Student: The target is a VOC domain-containing protein from Actinomycetes.

Target sequence: MDELFAGIAVADFPRALEWYRRLFGRDPDVVAHDREVLWQVSGTGWVFVVEDAVRAGRGLVAVSVPDLDGLLRDLAARSIRSGPVTREGEDARKAVVPDPEGNSIAFIEVAGA

Starting minibinder: SSFSILFALELEDGSTKYYPLNGITEEKIEKLKEIFESEGYKFVVDKKERRIDIYDKNGNLIRTFKYRLS

In silico complex, binder last:
Amino acid sequence: MDELFAGIAVADFPRALEWYRRLFGRDPDVVAHDREVLWQVSGTGWVFVVEDAVRAGRGLVAVSVPDLDGLLRDLAARSIRSGPVTREGEDARKAVVPDPEGNSIAFIEVAGA
Amino acid sequence: SSFSILFALELEDGSTKYYPLNGITEEKIEKLKEIFESEGYKFVVDKKERRIDIYDKNGNLIRTFKYRLS
């Protein structure tokens, strides 16, 4: 069984922790140490947020989701606003959510048919 | 579809290709490396640390992944 951990670098870790807690709608699943936390987004997929001011604000994490409209409603309920829903090729819809430092979380719904 | 982490590759025409990572293997990582590098990215695999770092065309580190194969 494989596991994958996608990284997001931030400069202001306390603010980022609060924002990602709202993005994911729960506390981190793992606290690795005082400057790194992780959320499990699938059975084998994780997002980690780590303090690294040198690399902060340039990251992109892409996550496929089964129901983009539902996800966006949940995010709005937690005061997280996305960019517009756009098409990605013939089979996908995407919304990009910027974090406060300029990192991007792209949520992609692929027509799974 | 289901929740999954994706590798995102921006192409010259402004479109993006996404590569799912379920069932990742060393062979798939090597194929992804070839694809990304053909588009001008630097795709660095550290097999000892099981880490992938992707640098954009300007040399900036834009993505870091860690992985575990079983």
């Amino acid at each position: 069984m494989d596991e994958l951990f996608a990284g997001i670098a931030v400069a202001d870790f306390p603010r980022a922790l609060e924002w990602y807690r709202r993005l994911f709608g729960r506390d981190p699943d793992v606290v690795a140490h005082d400057r790194e936390v992780l959320w499990q987004v699938s059975g084998t997929g994780w997002v980690f947020v780590v303090e690294d001011a040198v690399r902060a604000g340039r990251g992109l994490v892409a996550v496929s989701v089964p129901d983009l409209d539902g996800l966006l409603r949940d995010l709005a309920a937690r005061s997280i606003r996305s960019g517009p829903v756009t098409r990605e090729g013939e089979d996908a819809r995407k919304a990009v959510v910027p974090d406060p430092e300029g990192n991007s979380i792209a949520f992609i719904e692929v027509a799974g048919a | 579809s289901s929740f999954s982490i994706l590798f995102a590759l921006e192409l010259e025409d402004g479109s993006t290709k996404y590569y799912p990572l379920n069932g990742i293997t060393e062979e798939k990582i090597e194929k992804l490396k070839e694809i990304f590098e053909s588009e001008g990215y630097k795709f660095v695999v550290d097999k000892k640390e099981r880490r992938i770092d992707i640098y954009d065309k300007n040399g900036n580190l834009i993505r870091t992944f860690k992985y575990r194969l079983s």

Tutor: Every structure and outcome here is computed by prediction, and none comes from a binding measurement.

Student: What does K66Y do to the binder?

Tutor: It is predicted to be strongly deleterious. Binder K66 lies in a strand, pairing its backbone with target F5 and resting against F5 and F48. With tyrosine, the binder can no longer be placed reliably. A flexible lysine chain may fit along those rings where a rigid ring cannot.

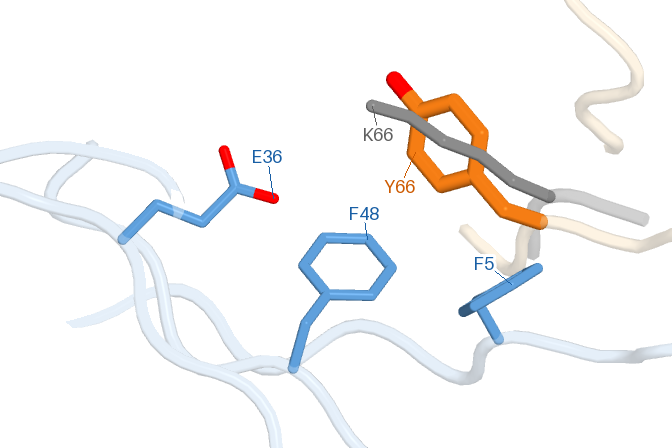
K66Y overlaid on the earlier pose near target F5, E36 and F48, with the old side chain gray, the new one orange and target residues blue. The close-ups each come from a single predicted structure, whose polar contacts are dashed; the description keeps to bonds found in a majority of the models.

Student: How about F7Y?

Tutor: Predicted affinity decreases sharply. Binder F7, a strand residue, sits against target L4, while the tyrosine candidate has no dependable binding position. The only addition is a hydroxyl, which suggests that this greasy spot lacks either room or a polar partner for it.

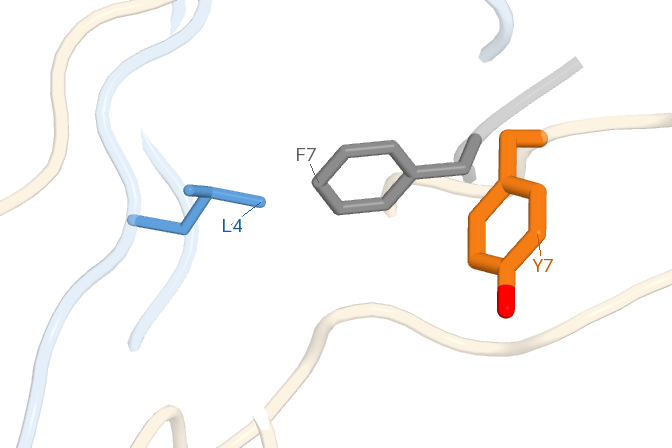
F7Y beside target L4.

Student: And N60Q, in a loop?

Tutor: This candidate is predicted to bind more tightly. Binder N60 hydrogen-bonds to target R58 and leans on it, whereas the longer glutamine only grazes it. Elsewhere, binder S1 gains a backbone hydrogen bond with target A113. That may contribute, but the local contacts do not explain the gain. N60Q enters the baseline.

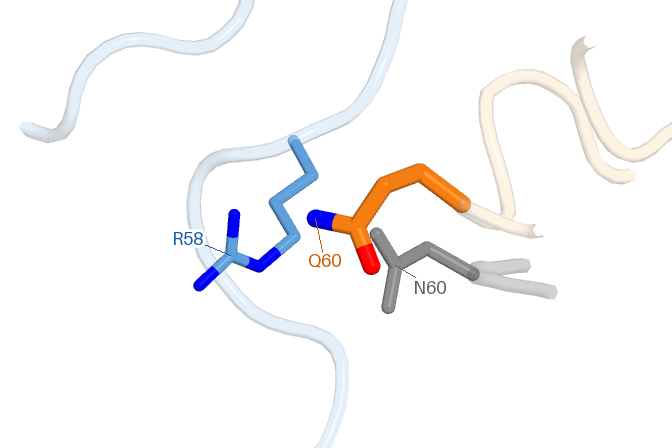
N60Q beside target R58.

Student: What happens with I5H?

Tutor: The modelled interface deteriorates severely. Binder I5, in the N-terminal loop, nestles among target L4, A6, V41 and G45. Histidine leaves the binder without a well-defined placement, probably because a flat, polar ring is a poor substitute for a branched hydrocarbon in this nonpolar patch.

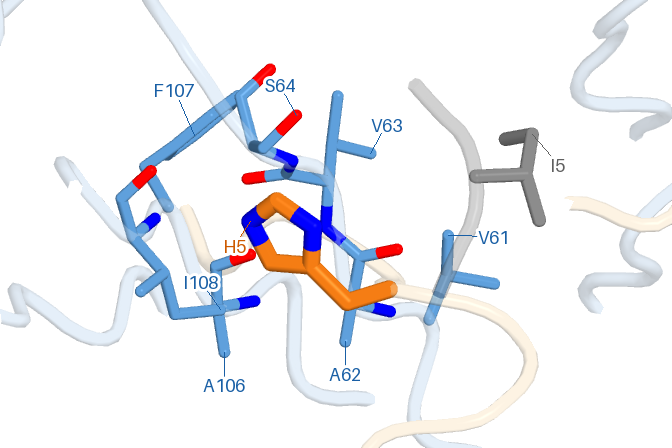
I5H overlaid on the earlier pose, with target V61 to S64 and A106 to I108.

Student: What about F3L, in the same loop?

Tutor: It is predicted to destabilize the complex. Binder F3 lies against target V65 and P66, while leucine keeps V65 and trades P66 for V41 and V63. Binder S1 also loses its hold on target A113, and binder S2 its hydrogen bond to target S64. The smaller side chain seems to shift the N-terminus without making up for those losses.

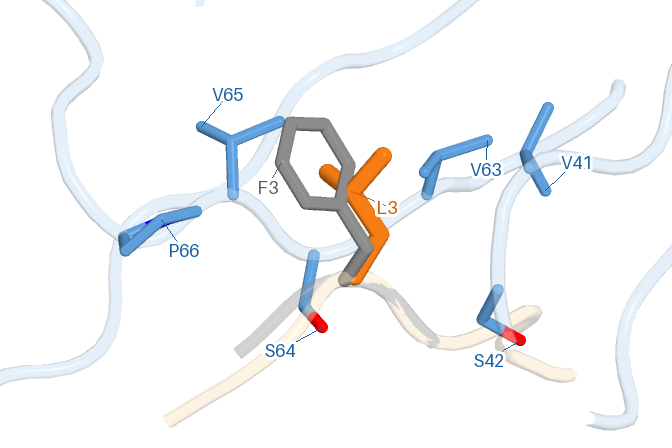
F3L with target V41, S42 and V63 to P66.

Student: How does A8F fare?

Tutor: It is predicted to bind far more weakly. Binder A8, on a strand, just brushes target A62, and with phenylalanine no convincing complex emerges. Light contact need not mean spare room: the ring probably crowds the target or the binder's own fold.

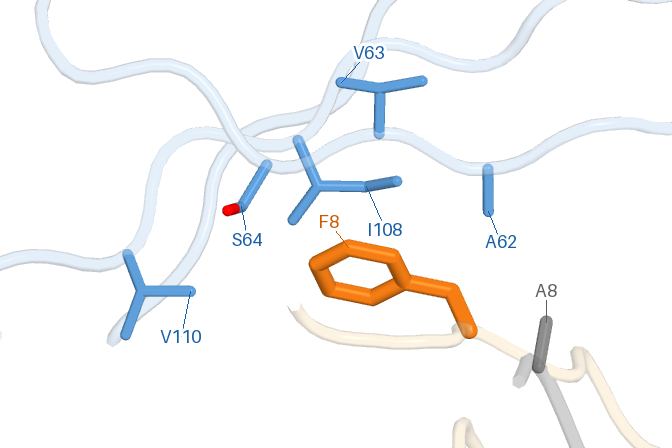
A8F overlaid on the earlier pose, with target A62 to S64, I108 and V110.

Student: What is the result of Y18G?

Tutor: A large drop in predicted affinity. From its strand, binder Y18 covers target E88 and I108. The glycine candidate finds no reliable orientation. Glycine removes the whole contact surface and also favors strands poorly, so either effect could be responsible.

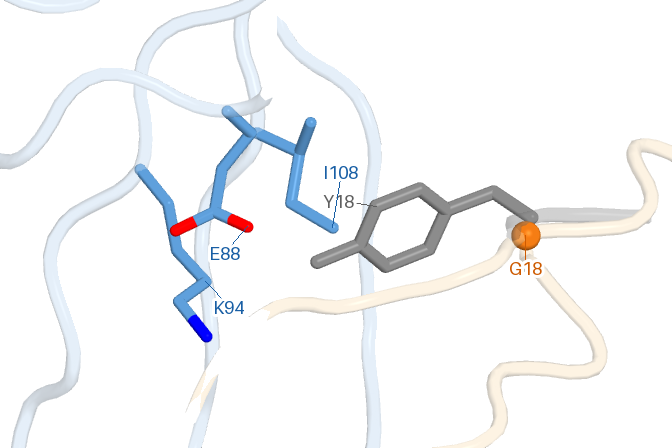
Y18G with target E88, K94 and I108.

Student: And I24T?

Tutor: That edit is predicted to be highly deleterious. Binder I24, in a loop, packs along target D2, E3 and L4 and makes a backbone hydrogen bond to D2. Threonine retains only a faint touch on D2. Although similarly branched, it is shorter and more polar, and apparently cannot hold this end of the target.

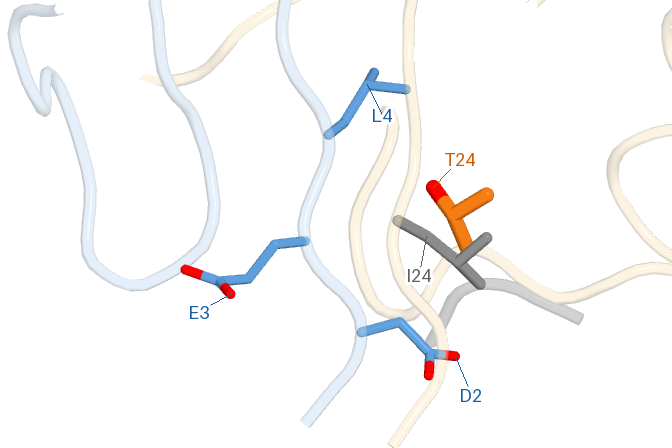
I24T with target D2, E3 and L4.

Student: What does D53E do?

Tutor: Predicted affinity increases substantially. On this binder strand, both aspartate and glutamate make only marginal contact with target R55, so the contacts do not account for the size of the gain. The extra methylene could give the negative charge better reach toward the arginine. D53E joins N60Q in the baseline.

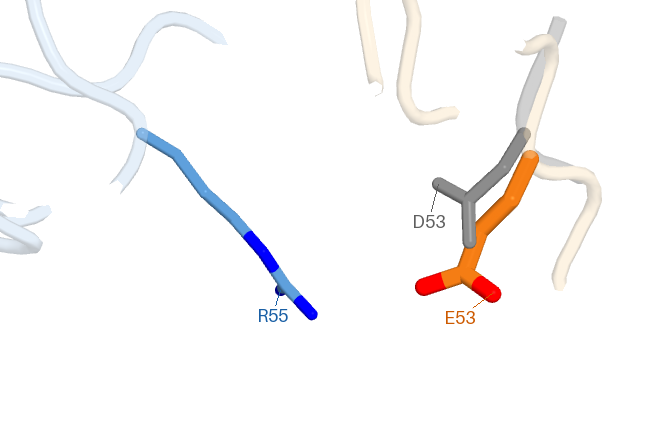
D53E beside target R55.

Student: How about L6K?

Tutor: It is predicted to destabilize the complex greatly. Binder L6, in the N-terminal loop, forms a backbone hydrogen bond with target A62 and fits against A62, S64 and I108. With lysine, the placement becomes uncertain. Burying a charge against this largely nonpolar surface is the likely cost.

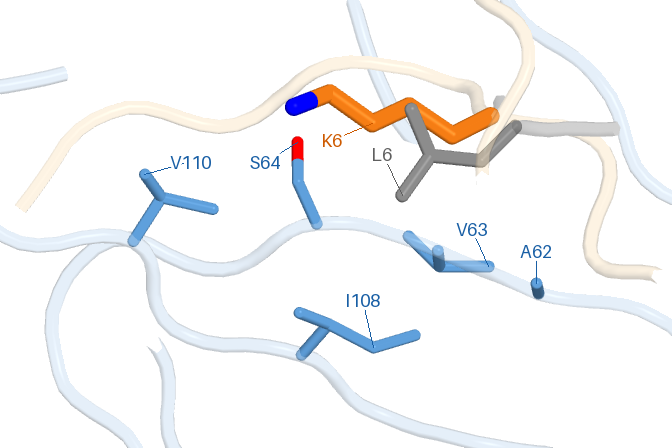
L6K overlaid on the earlier pose, with target A62 to S64, I108 and V110.

Student: What happens with Y18A?

Tutor: The modelled interface deteriorates badly. In the current baseline, binder Y18 contacts target A62, E88 and I108 and hydrogen-bonds to K94. Alanine yields no trustworthy arrangement. Since it lacks glycine's unusual flexibility, the missing tyrosine side chain looks like the shared problem.

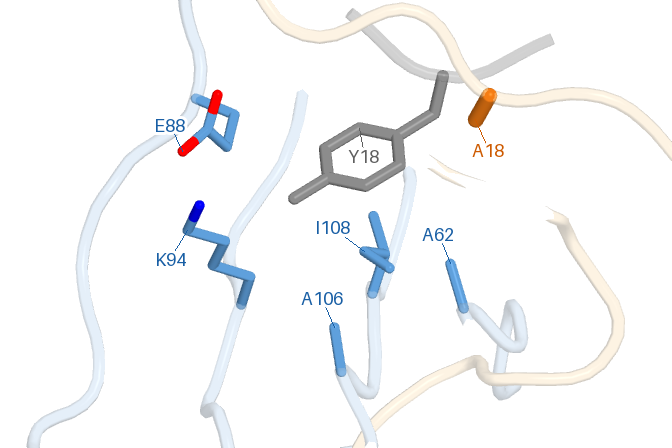
Y18A overlaid on the earlier pose, with target A62, E88, K94, A106 and I108.

Student: And Y18L?

Tutor: Binding is predicted to be much weaker, again without a settled placement. Leucine offers hydrophobic bulk, but neither a flat ring for target A62, E88 and I108 nor a hydroxyl for K94. The site appears to need tyrosine's shape, its hydrogen bond or both; these substitutions cannot separate the two.

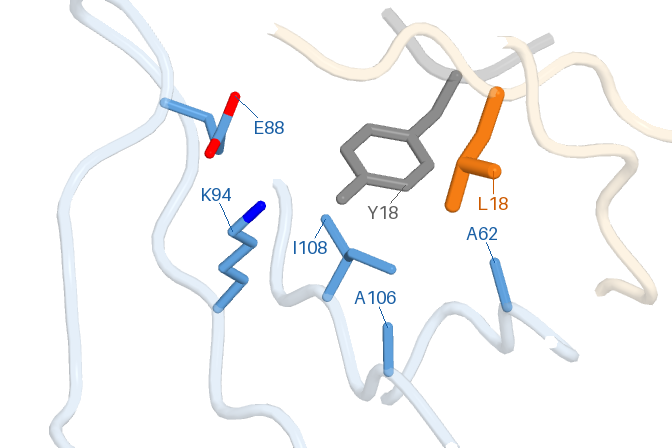
Y18L overlaid on the earlier pose, with target A62, E88, K94, A106 and I108.

Student: What about F7A?

Tutor: Predicted affinity falls steeply. Binder F7's contact with target L4 disappears, and alanine touches nothing on the target consistently. Binder I24 also loses its packing on target D2, and binder Q60 a hydrogen bond it makes to target R58 in this baseline. New contacts with target V63 and L60 do not compensate. Taken with F7Y, this suggests a need for a sizeable, wholly nonpolar side chain.

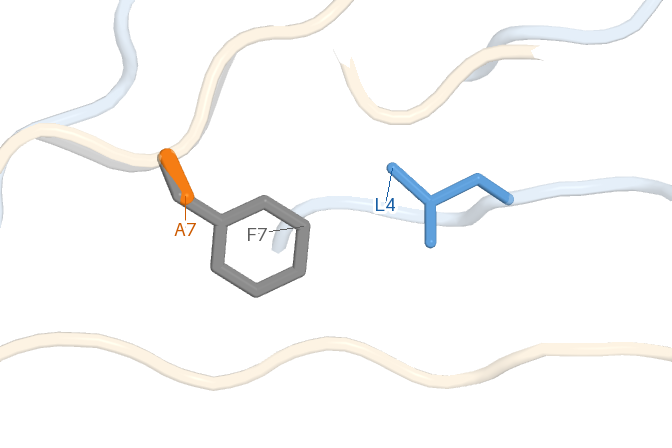
F7A beside target L4.

Student: How does R63Y fare?

Tutor: It is predicted to be very deleterious. Arginine and tyrosine both rest on target L60 from this binder strand, so the visible changes lie elsewhere. Binder L6 gains contact with target V63, and binder I62 a backbone bond with target L60. However, binder Y18 loses target A62 and K94, and binder I24 its hydrogen bond to target D2. The ring may nudge the binder away from important anchors.

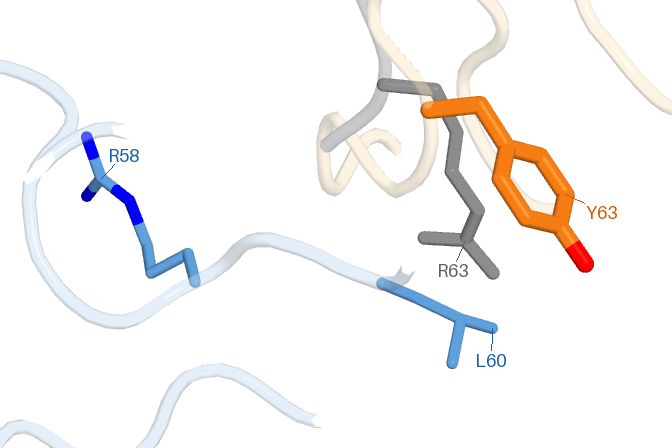
R63Y with target R58 and L60.

Student: And Y67R?

Tutor: The complex is predicted to be heavily destabilized, with no clear binding position. Binder Y67 only skims target E3, L4 and F5, which hardly explains so large an effect. Its ring may instead support the binder strand that pairs with them, a role that charged, flexible arginine could fill poorly.

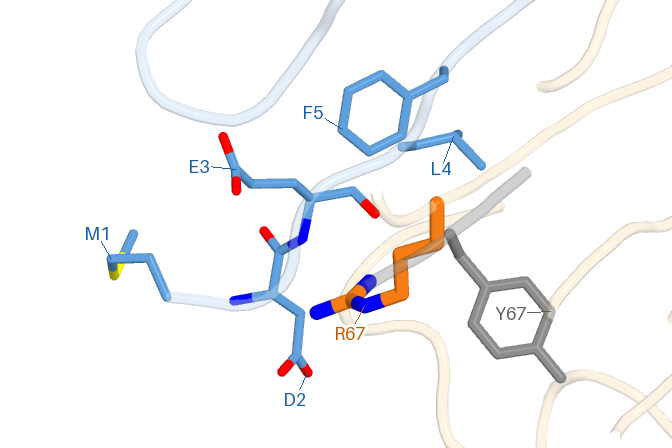
Y67R overlaid on the earlier pose, with target M1 to F5.

Student: What does R63Q do?

Tutor: It is predicted to be beneficial. Glutamine keeps the contact with target L60, binder I5 adds target W46, and binder I62 forms a backbone hydrogen bond with target L60. That bond also appears with R63Y, so it is not sufficient alone. Shedding positive charge near target R58 may help, provided the replacement is slimmer than tyrosine. R63Q is carried into the baseline.

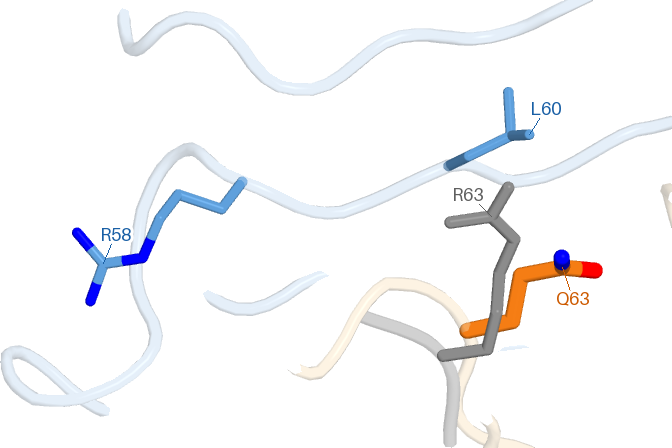
R63Q with target R58 and L60.

Student: What happens with F3W?

Tutor: It is predicted to be about neutral, so the baseline stands. Tryptophan keeps target V65, gives up P66 and reaches F24, V41, V63, L71 and F107. As with F3L, binder S1 and S2 lose their bonds to target A113 and S64. The larger ring's broader hydrophobic contact plausibly offsets a loss that leucine cannot.

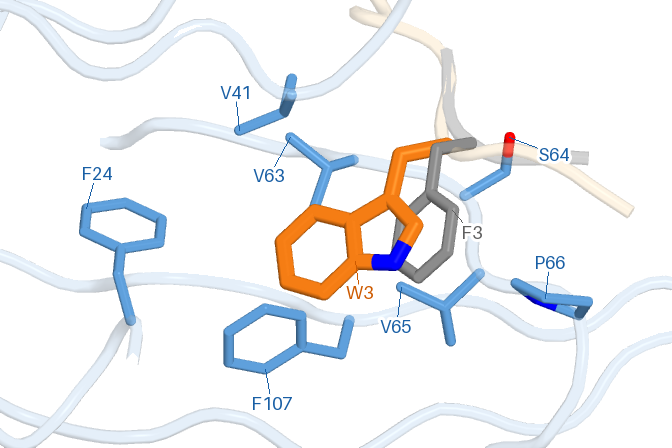
F3W with target F24, V41, V63 to P66 and F107.

Student: How about I5A?

Tutor: This candidate is predicted to bind more weakly. Binder I5 touches target L4, A6, V41, G45 and W46, and alanine keeps only L4. At the binder's ends, S1 and S70 lose hydrogen bonds to target A113 and D2, respectively. Alanine seems to underfill the patch, though it is less disruptive than polar histidine.

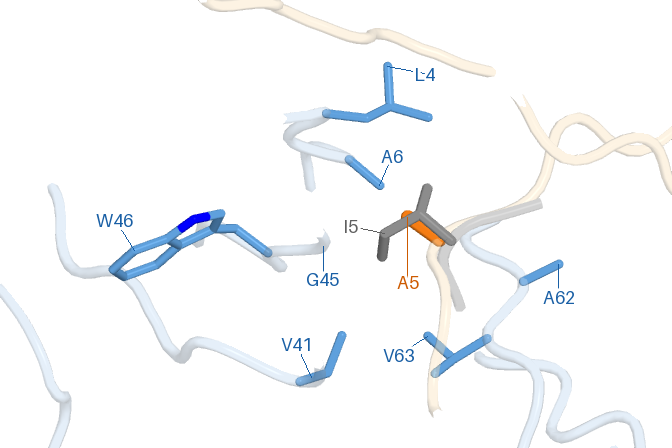
I5A with target L4, A6, V41, G45, W46, A62 and V63.

Student: And Y55F?

Tutor: Predicted affinity is essentially unchanged, and the edit is not kept. Binder Y55, on a strand, has only a glancing contact with target R55, and phenylalanine has no lasting one. The hydroxyl evidently adds little here.

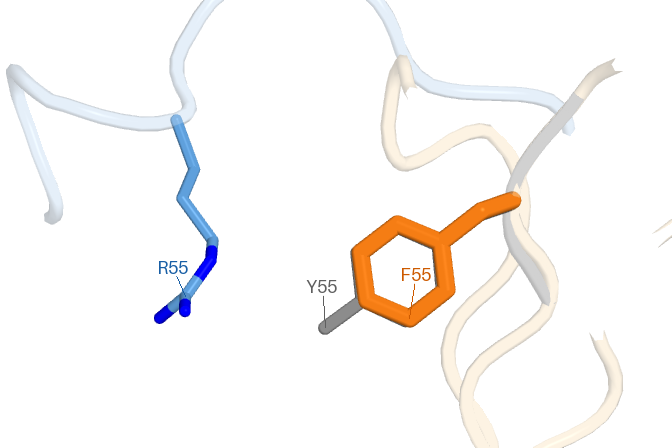
Y55F beside target R55.

Student: Which design comes out best overall?

Tutor: The one carrying D53E+N60Q+R63Q, which is predicted to bind much more tightly than the start. In its confidently modelled interface, binder E53 forms a salt bridge with target R55, and binder Q60 hydrogen-bonds to target R58.

Final sequence: SSFSILFALELEDGSTKYYPLNGITEEKIEKLKEIFESEGYKFVVDKKERRIEIYDKNGQLIQTFKYRLS

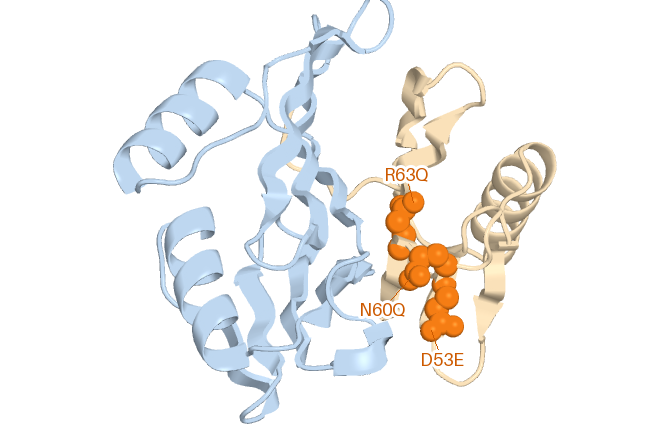
The whole final complex, with the target pale blue, the binder pale orange and side chains that differ from the start as orange spheres.

Student: What does this target want from a binder?

Tutor: The predictions favor backbone pairing along its exposed edges: binder S4 and L6 with target S64 and A62, and binder T64, K66 and R68 with target G7, F5 and E3. Around that frame, they favor well-fitted nonpolar side chains, with binder I5, F7 and I24 near target L4, binder L6 on target I108, and an aromatic ring at binder position 3. They also prefer tyrosine at binder positions 18 and 67, and flexible lysine at 66 against target F5 and F48.

The predicted gains cluster near target R55, R58 and L60, where the binder does best with glutamate at 53 and glutamine at 60 and 63. The predictions argue against shrinking the hydrophobic anchors, giving them polar or charged groups, or putting bulky rings at binder positions 8, 63 and 66.